# A nanobody against a ubiquitin-like domain

The surface we are looking at is a patch of β-sheet and its neighbouring loops, where hydrophobic side chains lie among acidic residues and glutamines. It belongs to a ubiquitin-like domain-containing protein from the NPAAA clade, and the binder covering it is a nanobody. All structures and outcomes here are computed, with no experiment to confirm them.

Target sequence: MATSRGRPPKRKSPDDNEATDNIQINFSIIDQDGRHMYFKVNHNLELIKVFKDFCERKNLEYETMQFLCDGIHIKGKHTPKMLNMEDDAEIFAATHQVGGGGDMRC

Starting nanobody: EVQLVESGGGLVQPGRSLTLSCAASGFVSSILYIGWYRQAPGKQRELVAAILGEQLIYADSVKGRFTISRDNAKNSIYLQMNSLRPEDTALYYCAAALRRNYRFYWGQGTQVTVSS

In silico complex, binder last:
């Protein structure tokens, strides 16, 4: 039985339709001011698209940002599914501060 | 759960210096991000300085005048505020975010008033 026919039954492995699932994940990105921006995306979407949208709305440069989930740095190639994100998960966004002219702590 | 207690605020003259302290207690090992914020009357609360891991972060308005530091043995952070200006008058809060869910915890605040 083909799983893409839209009807029924499932005698098959639970992952037969992974590429076509419609599971949506709600989460927020918390900025350094403690403000939340909320997102709802397919759990297979690469987070780079979300991170770039967040940065554009905040007038930030994506390349200067770091993102953390559960204290661990995460990358734009990750998806909510890969990270096993639960609904209403939270991601922390912070800039990397390079300091003036390189000089002080580089 | 984390508790944050600020101290060191006061009334000072322009051009003087002041050091704020924030003592953290409770599940302090869960803190990823900790720093100082301020809110003046009628304004939004704003970041002043923070520590994320080993990284220091400052608002542009205070760079070169304020320094954040940490004493891990005392579970405390400090804000050294030099060259104070009347515009630095605000209620200063310590805030921390946990690594697990980034829940923010806030202290009660310590008032800094810079006035002649």
């Amino acid at each position: 039985m083909a799983t893409s026919r839209g009807r029924p039954p499932k005698r098959k492995s639970p992952d037969d339709n992974e590429a076509t699932d419609n599971i949506q994940i709600n989460f927020s990105i918390i900025d350094q001011d403690g403000r939340h921006m909320y997102f709802k995306v397919n759990h297979n979407l690469e987070l780079i698209k979300v991170f770039k949208d967040f940065c554009e709305r905040k007038n930030l440069e994506y390349e200067t940002m770091q993102f953390l989930c559960d204290g661990i740095h995460i990358k734009g190639k990750h998806t909510p599914k890969m990270l096993n994100m639960e609904d209403d998960a939270e991601i922390f966004a912070a800039t990397h501060q390079v300091g003036g002219g390189g000089d002080m702590r580089c | 759960e984390v508790q944050l207690v600020e101290s060191g605020g006061g009334l000072v003259q322009p051009g003087r210096s002041l050091t704020l302290s924030c003592a953290a207690s409770g599940f302090v090992s869960s803190i990823l991000y900790i720093g100082w914020y301020r809110q003046a009357p009628g304004k939004q609360r704003e970041l002043v300085a923070a520590i994320l891991g080993e990284q220091l972060i400052y608002a542009d308005s205070v760079k070169g005048r304020f320094t954040i530091s940490r004493d891990n043995a005392k579970n405390s952070i400090y804000l050294q505020m030099n060259s104070l200006r009347p515009e630095d008058t605000a209620l200063y809060y310590c805030a921390a975010a946990l690594r697990r869910n980034y829940r923010f915890y806030w202290g009660q605040g310590t008032q800094v008033t810079v006035s002649s």

Numbering runs sequentially along each chain and follows no antibody scheme. Substitutions are always in the binder, and each mutant is compared with its parent, the best design so far.

1. We begin in CDR3 with N101K, where the asparagine only grazes target E90. With lysine in place, the binder is predicted to match the parent, which we keep. The lysine also just brushes E90, so the opposite charges apparently form no useful pair.

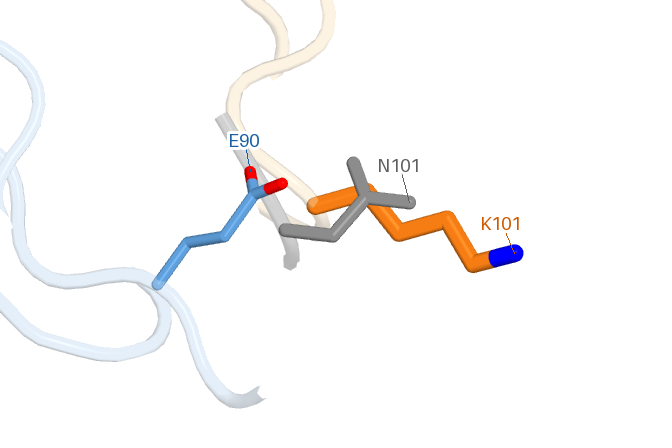
N101K beside target E90, with the old side chain gray, the new one orange and the target blue. Each close-up shows one of several predicted models, with close polar atoms joined by dashes; only those that persist from model to model count as bonds in the text.

2. R99Q replaces a CDR3 arginine resting against target G71. The mutant is predicted to lower affinity sharply, and the parent stays. No reliable binding pose emerges. Perhaps arginine's reach or charge suits this target loop, which includes the acidic D70.

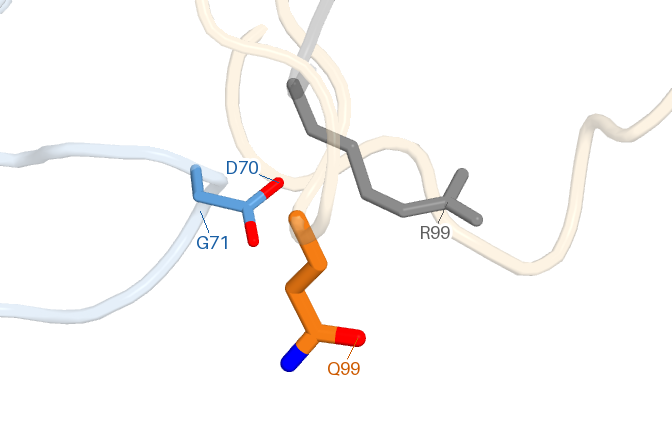
R99Q with target D70 and G71.

3. Y102S removes a CDR3 ring that lies against target D70 and E90. Relative to the parent, this makes a poorer predicted binder, so we drop it. Its placement is uncertain, but serine plausibly offers too little surface for packing.

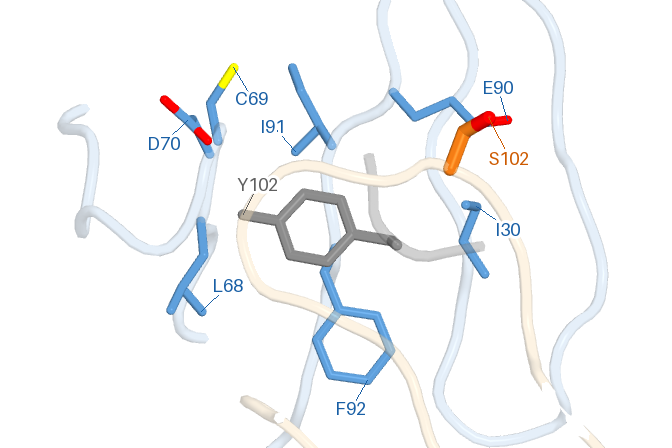
Y102S laid onto the parent's pose, near target D70, E90 and F92.

4. Next, Y33Q comes with I57H. The CDR1 tyrosine contacts target F92, while the CDR2 isoleucine skims target Q32, T95 and Q97. With both in place, the binder is expected to fall far below the parent, and neither is kept. The complex cannot be modelled with confidence, and we cannot divide the blame.

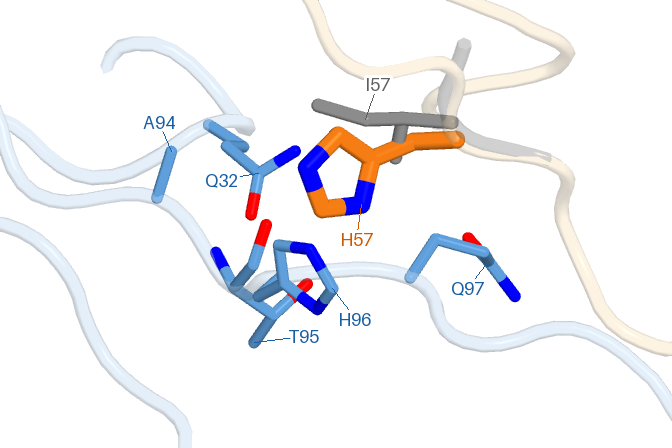
I57H laid onto the parent's pose, near target Q32, T95 and Q97.

5. L52W alters a CDR2 leucine touching target L68 and F92, and R99Q again removes the arginine at target G71. The pair is computed to be strongly affinity-lowering and is discarded. There is no dependable pose. Since R99Q is already damaging alone, we learn little about the tryptophan.

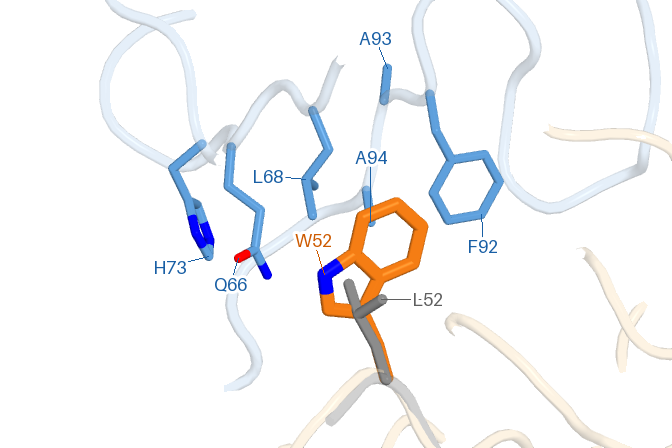
L52W laid onto the parent's pose, near target Q66, L68 and F92.

6. N101R returns to the asparagine at the fringe of target E90. It makes the nanobody a better predicted binder, and this becomes the parent. The arginine hydrogen-bonds to the backbone of target D88, and the pose shifts. Binder L52 now meets target Q66, binder F104 meets target Q32, and the backbone of binder Y102 hydrogen-bonds to target E90. Because lysine makes no difference, arginine's longer reach and hydrogen-bonding geometry probably matter more than charge alone.

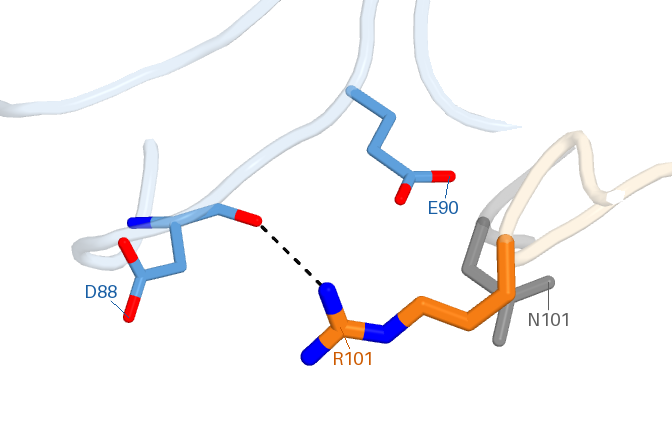
N101R with target D88 and E90.

7. Y102V replaces a tyrosine that now contacts target I30, E90, I91 and F92 and hydrogen-bonds to the backbone of target D70 and G71. With valine in place, the binder is predicted to outperform the parent, and we carry it forward. Valine keeps the packing with I30, E90 and F92 and the backbone bond to E90, while binder R99 settles against target D70 and G71. A compact hydrophobic residue may cover the sheet while leaving room for that arginine.

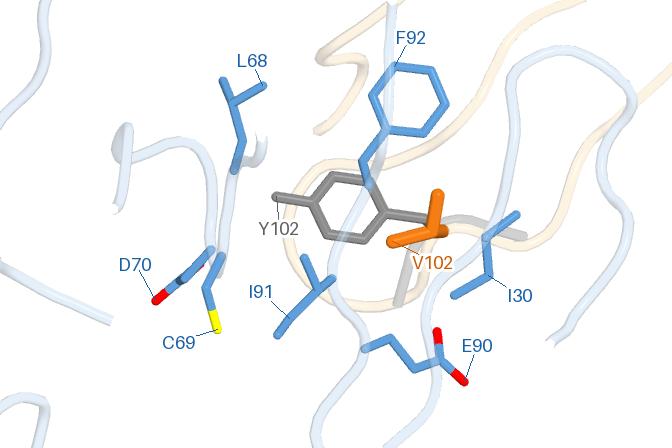
Y102V with target I30, D70, E90 and F92.

8. F104M changes a CDR3 phenylalanine nestled among target I30, Q32, G34 and F92. The prediction is a large loss of affinity, so phenylalanine stays. The mutant finds no convincing pose, which suggests that a flexible chain cannot stand in for the flat ring.

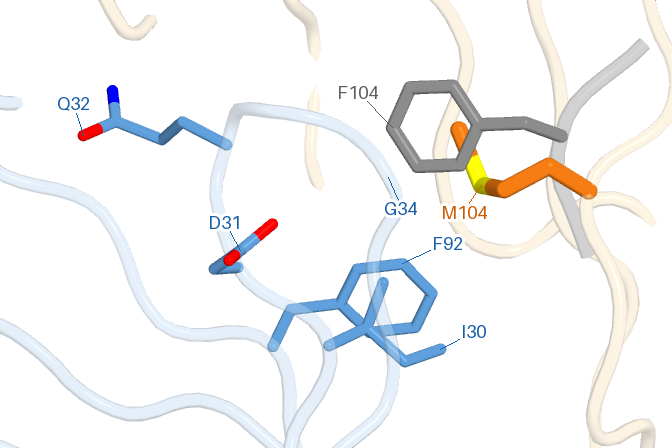
F104M with target I30, Q32, G34 and F92.

9. L56Y, in CDR2, replaces a leucine that hardly reaches target Q97. The result is an equivalent predicted binder, and the parent stands. Tyrosine makes no lasting contact, so its extra bulk probably lies outside the interface.

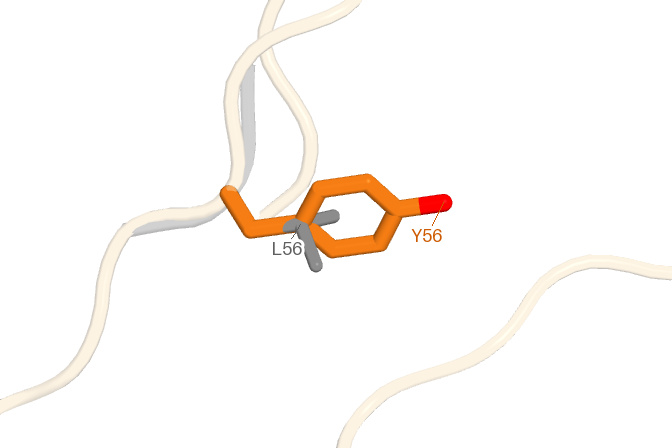
L56Y, with no target residue close enough to draw.

10. Next door, I57Y changes the isoleucine that lightly touches target Q32, T95 and Q97. With tyrosine there, the binder is predicted to underperform badly, and we keep isoleucine. No trustworthy pose is found. Such faint original contacts do not explain the loss, although the ring may be too large for the space.

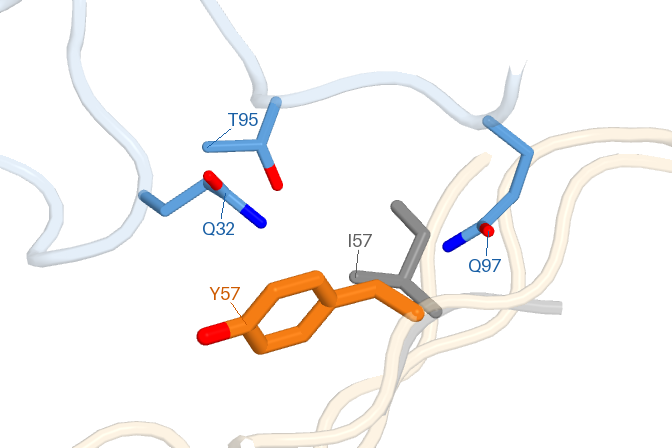
I57Y laid onto the parent's pose, near target Q32, T95 and Q97.

11. L32M and A97V arrive together. The CDR1 leucine leans on target L68 and G71, and the CDR3 alanine has no stable contact. This mutant is computed to be affinity-enhancing and becomes the parent. Both new side chains press against target F92, while binder L52 loses target F92 and binder F104 loses target I30. Better hydrophobic enclosure of F92 is the likely gain, though neither substitution can be credited alone.

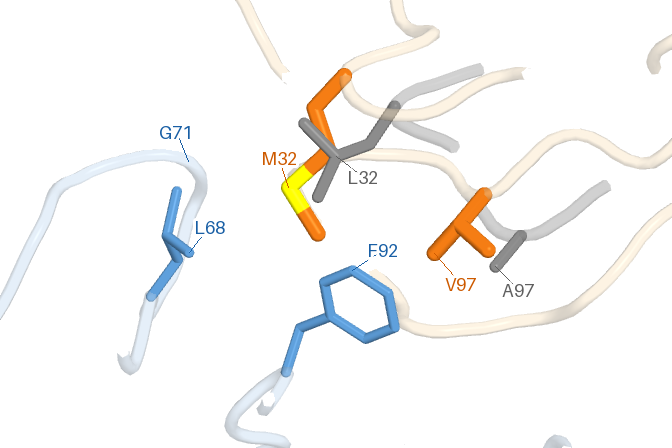
L32M and A97V with target L68, G71 and F92.

12. V102N puts an amide where valine contacts target I30, E90 and F92. Relative to the parent, it makes a far poorer predicted binder and is dropped. Asparagine keeps the backbone bond to E90 and even adds a hydrogen bond, but it loses I30, which binder F104 picks up. The extra bond apparently cannot repay the cost of burying a polar group on a hydrophobic patch.

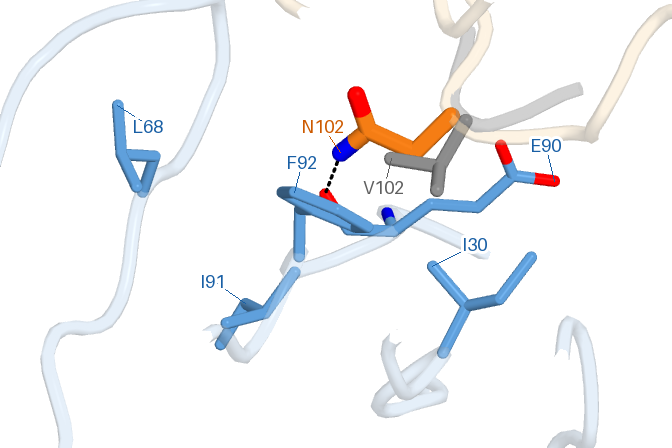
V102N with target I30, E90 and F92.

13. I57T and Y58Q change neighbours in CDR2. The isoleucine brushes target Q32, Q66, T95 and Q97, and the tyrosine's backbone hydrogen-bonds to Q97. With both in place, the binder is expected to underperform the parent, which stays. Threonine only grazes target H96, and glutamine holds no steady contact. This pair alone cannot tell us which change matters.

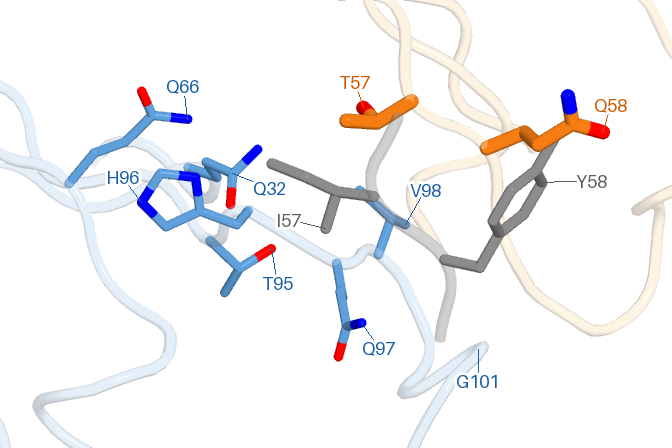
I57T and Y58Q with target Q32, T95, H96 and Q97.

14. L52H replaces the leucine lying against target Q66 and L68. With it comes R99Y, at the arginine that contacts target D70 and G71 and shares a backbone-to-backbone hydrogen bond with G71. Predicted affinity falls steeply, and we keep neither. The binding arrangement is uncertain, and losing either the hydrophobic packing or the positive charge could be responsible.

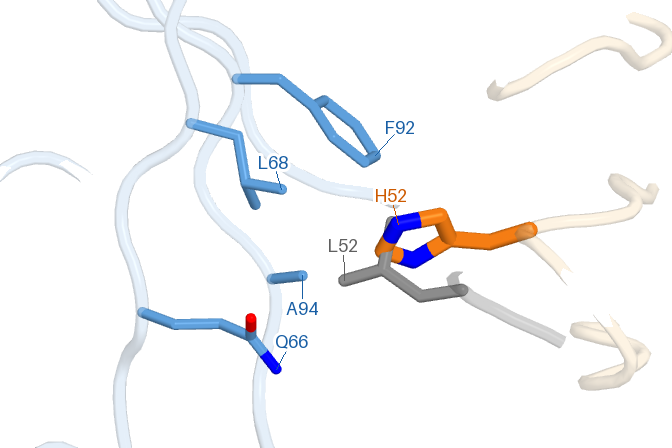
L52H with target Q66, L68, F92 and A94.

15. V102S shortens the valine that sits on target I30, E90 and F92. This makes a much poorer predicted binder, so valine remains. Serine retains its packing and backbone bond with E90 but loses I30 and F92. Binder F104 regains target I30, yet that seems insufficient to replace valine's nonpolar cover.

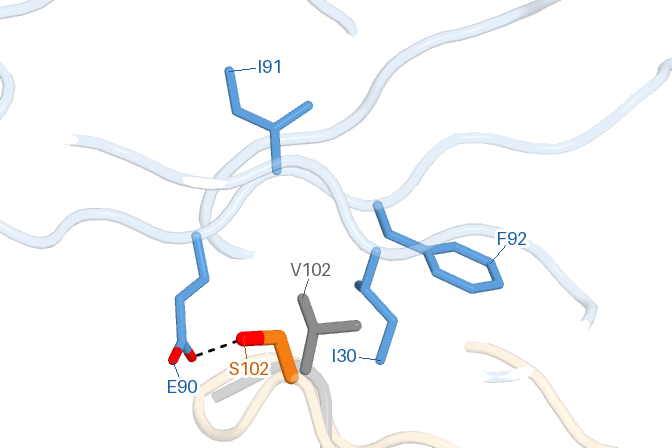
V102S with target I30, E90, I91 and F92.

16. Y58Q now appears alone, at the residue whose backbone bonds to target Q97. With it in place, the binder is predicted to match the parent, which we retain. The bond disappears, and binder L52 regains target F92. That bond therefore looks dispensable, and the loss in mutant 13 points to I57T, alone or in combination.

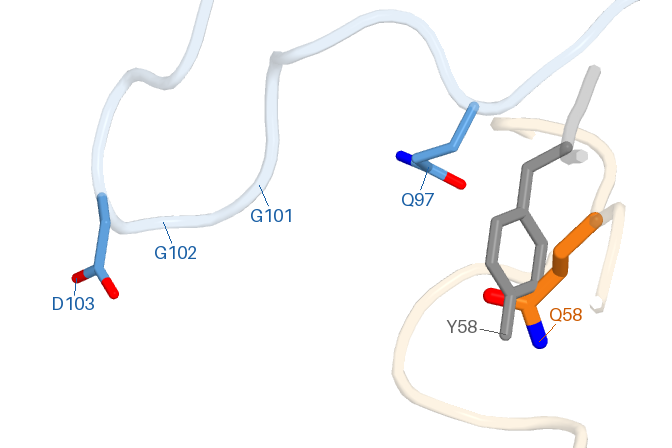
Y58Q with target Q97, G101, G102 and D103.

17. F104M is tried on the current parent, where the ring touches target Q32, G34 and F92. It is again computed to be strongly affinity-lowering and is set aside. This time we can see that methionine keeps Q32 and G34 but loses F92, which suggests that contact between the two aromatic rings matters.

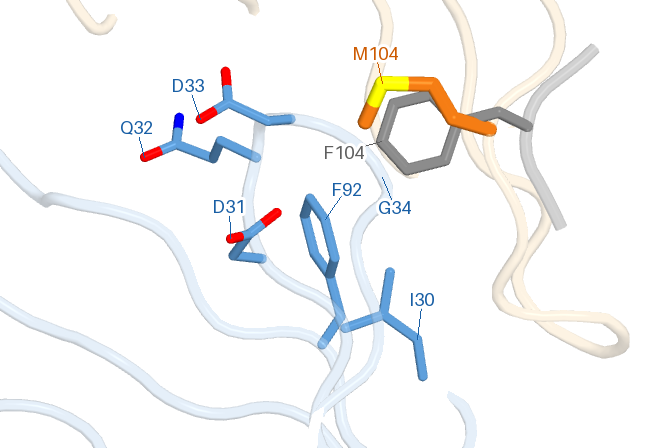
F104M with target Q32, G34 and F92.

18. L56K places a charge where leucine just reaches target Q97. Relative to the parent, it gives an equivalent predicted binder and is not carried forward. Like tyrosine, lysine finds no persistent partner, as we would expect at a peripheral position.

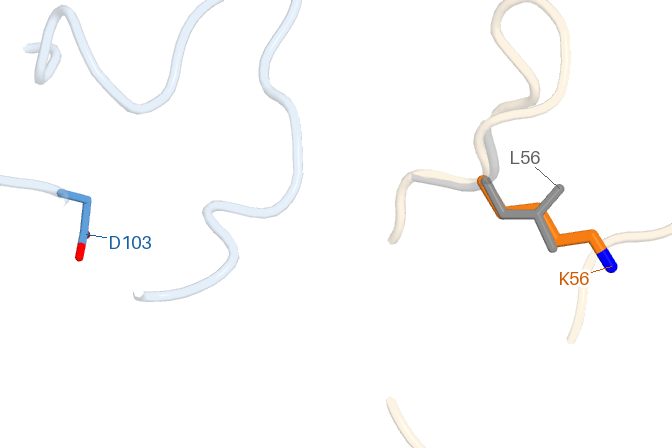
L56K with target D103.

19. V102T swaps a methyl for a hydroxyl on the valine facing target I30, E90 and F92. With threonine in place, the binder is predicted to underperform the parent, which stays. All three contacts and the backbone bond survive, and binder F104 gains target I30. The loss is milder than with asparagine or serine on this parent, so valine's branched shape probably helps, while polarity still carries a cost.

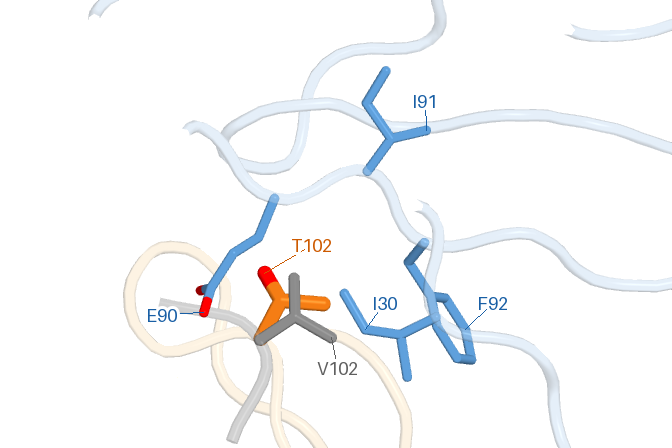
V102T with target I30, E90, I91 and F92.

The best design is therefore mutant 11, which carries L32M, A97V, N101R and Y102V. It is predicted to bind far better than the starting nanobody, and its interface is modelled with confidence.

Final nanobody: EVQLVESGGGLVQPGRSLTLSCAASGFVSSIMYIGWYRQAPGKQRELVAAILGEQLIYADSVKGRFTISRDNAKNSIYLQMNSLRPEDTALYYCAAVLRRRVRFYWGQGTQVTVSS

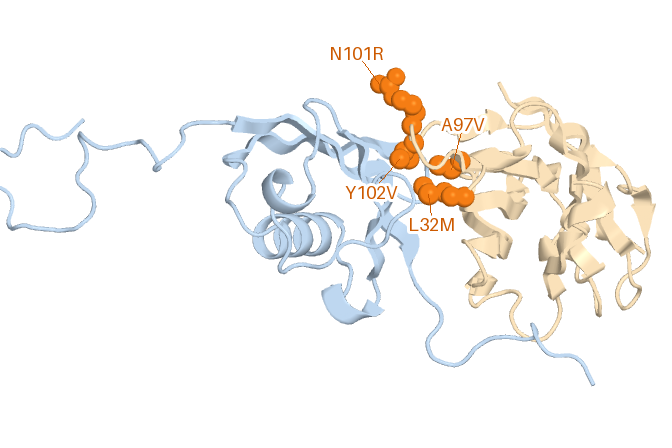
The whole final complex, with the target pale blue, the binder pale orange and the side chains that differ from the start as orange spheres.

So what does this target want from a binder? The predictions favor hydrophobic packing around target F92. The binder supplies it with phenylalanine at 104, a compact nonpolar valine at 102, and the pair M32 and V97, alongside Y33. Along the target's acidic edge, they favor arginine at binder positions 99 and 101. In the final model, binder R99 lies against target D70 and G71, and binder R100 and R101 form salt bridges with target D70 and E90 respectively. Binder Y33 and Y37 hydrogen-bond to target Q32, and binder L52 and Q55 meet target Q66, although none of these four, nor R100, is tested alone.

Binder positions 56 and 58 tolerate the substitutions tried, whereas isoleucine seems best retained at 57 despite its light contacts. Above all, the predictions argue against small polar residues at 102, against losing the ring at 104, and against giving up the arginine at 99.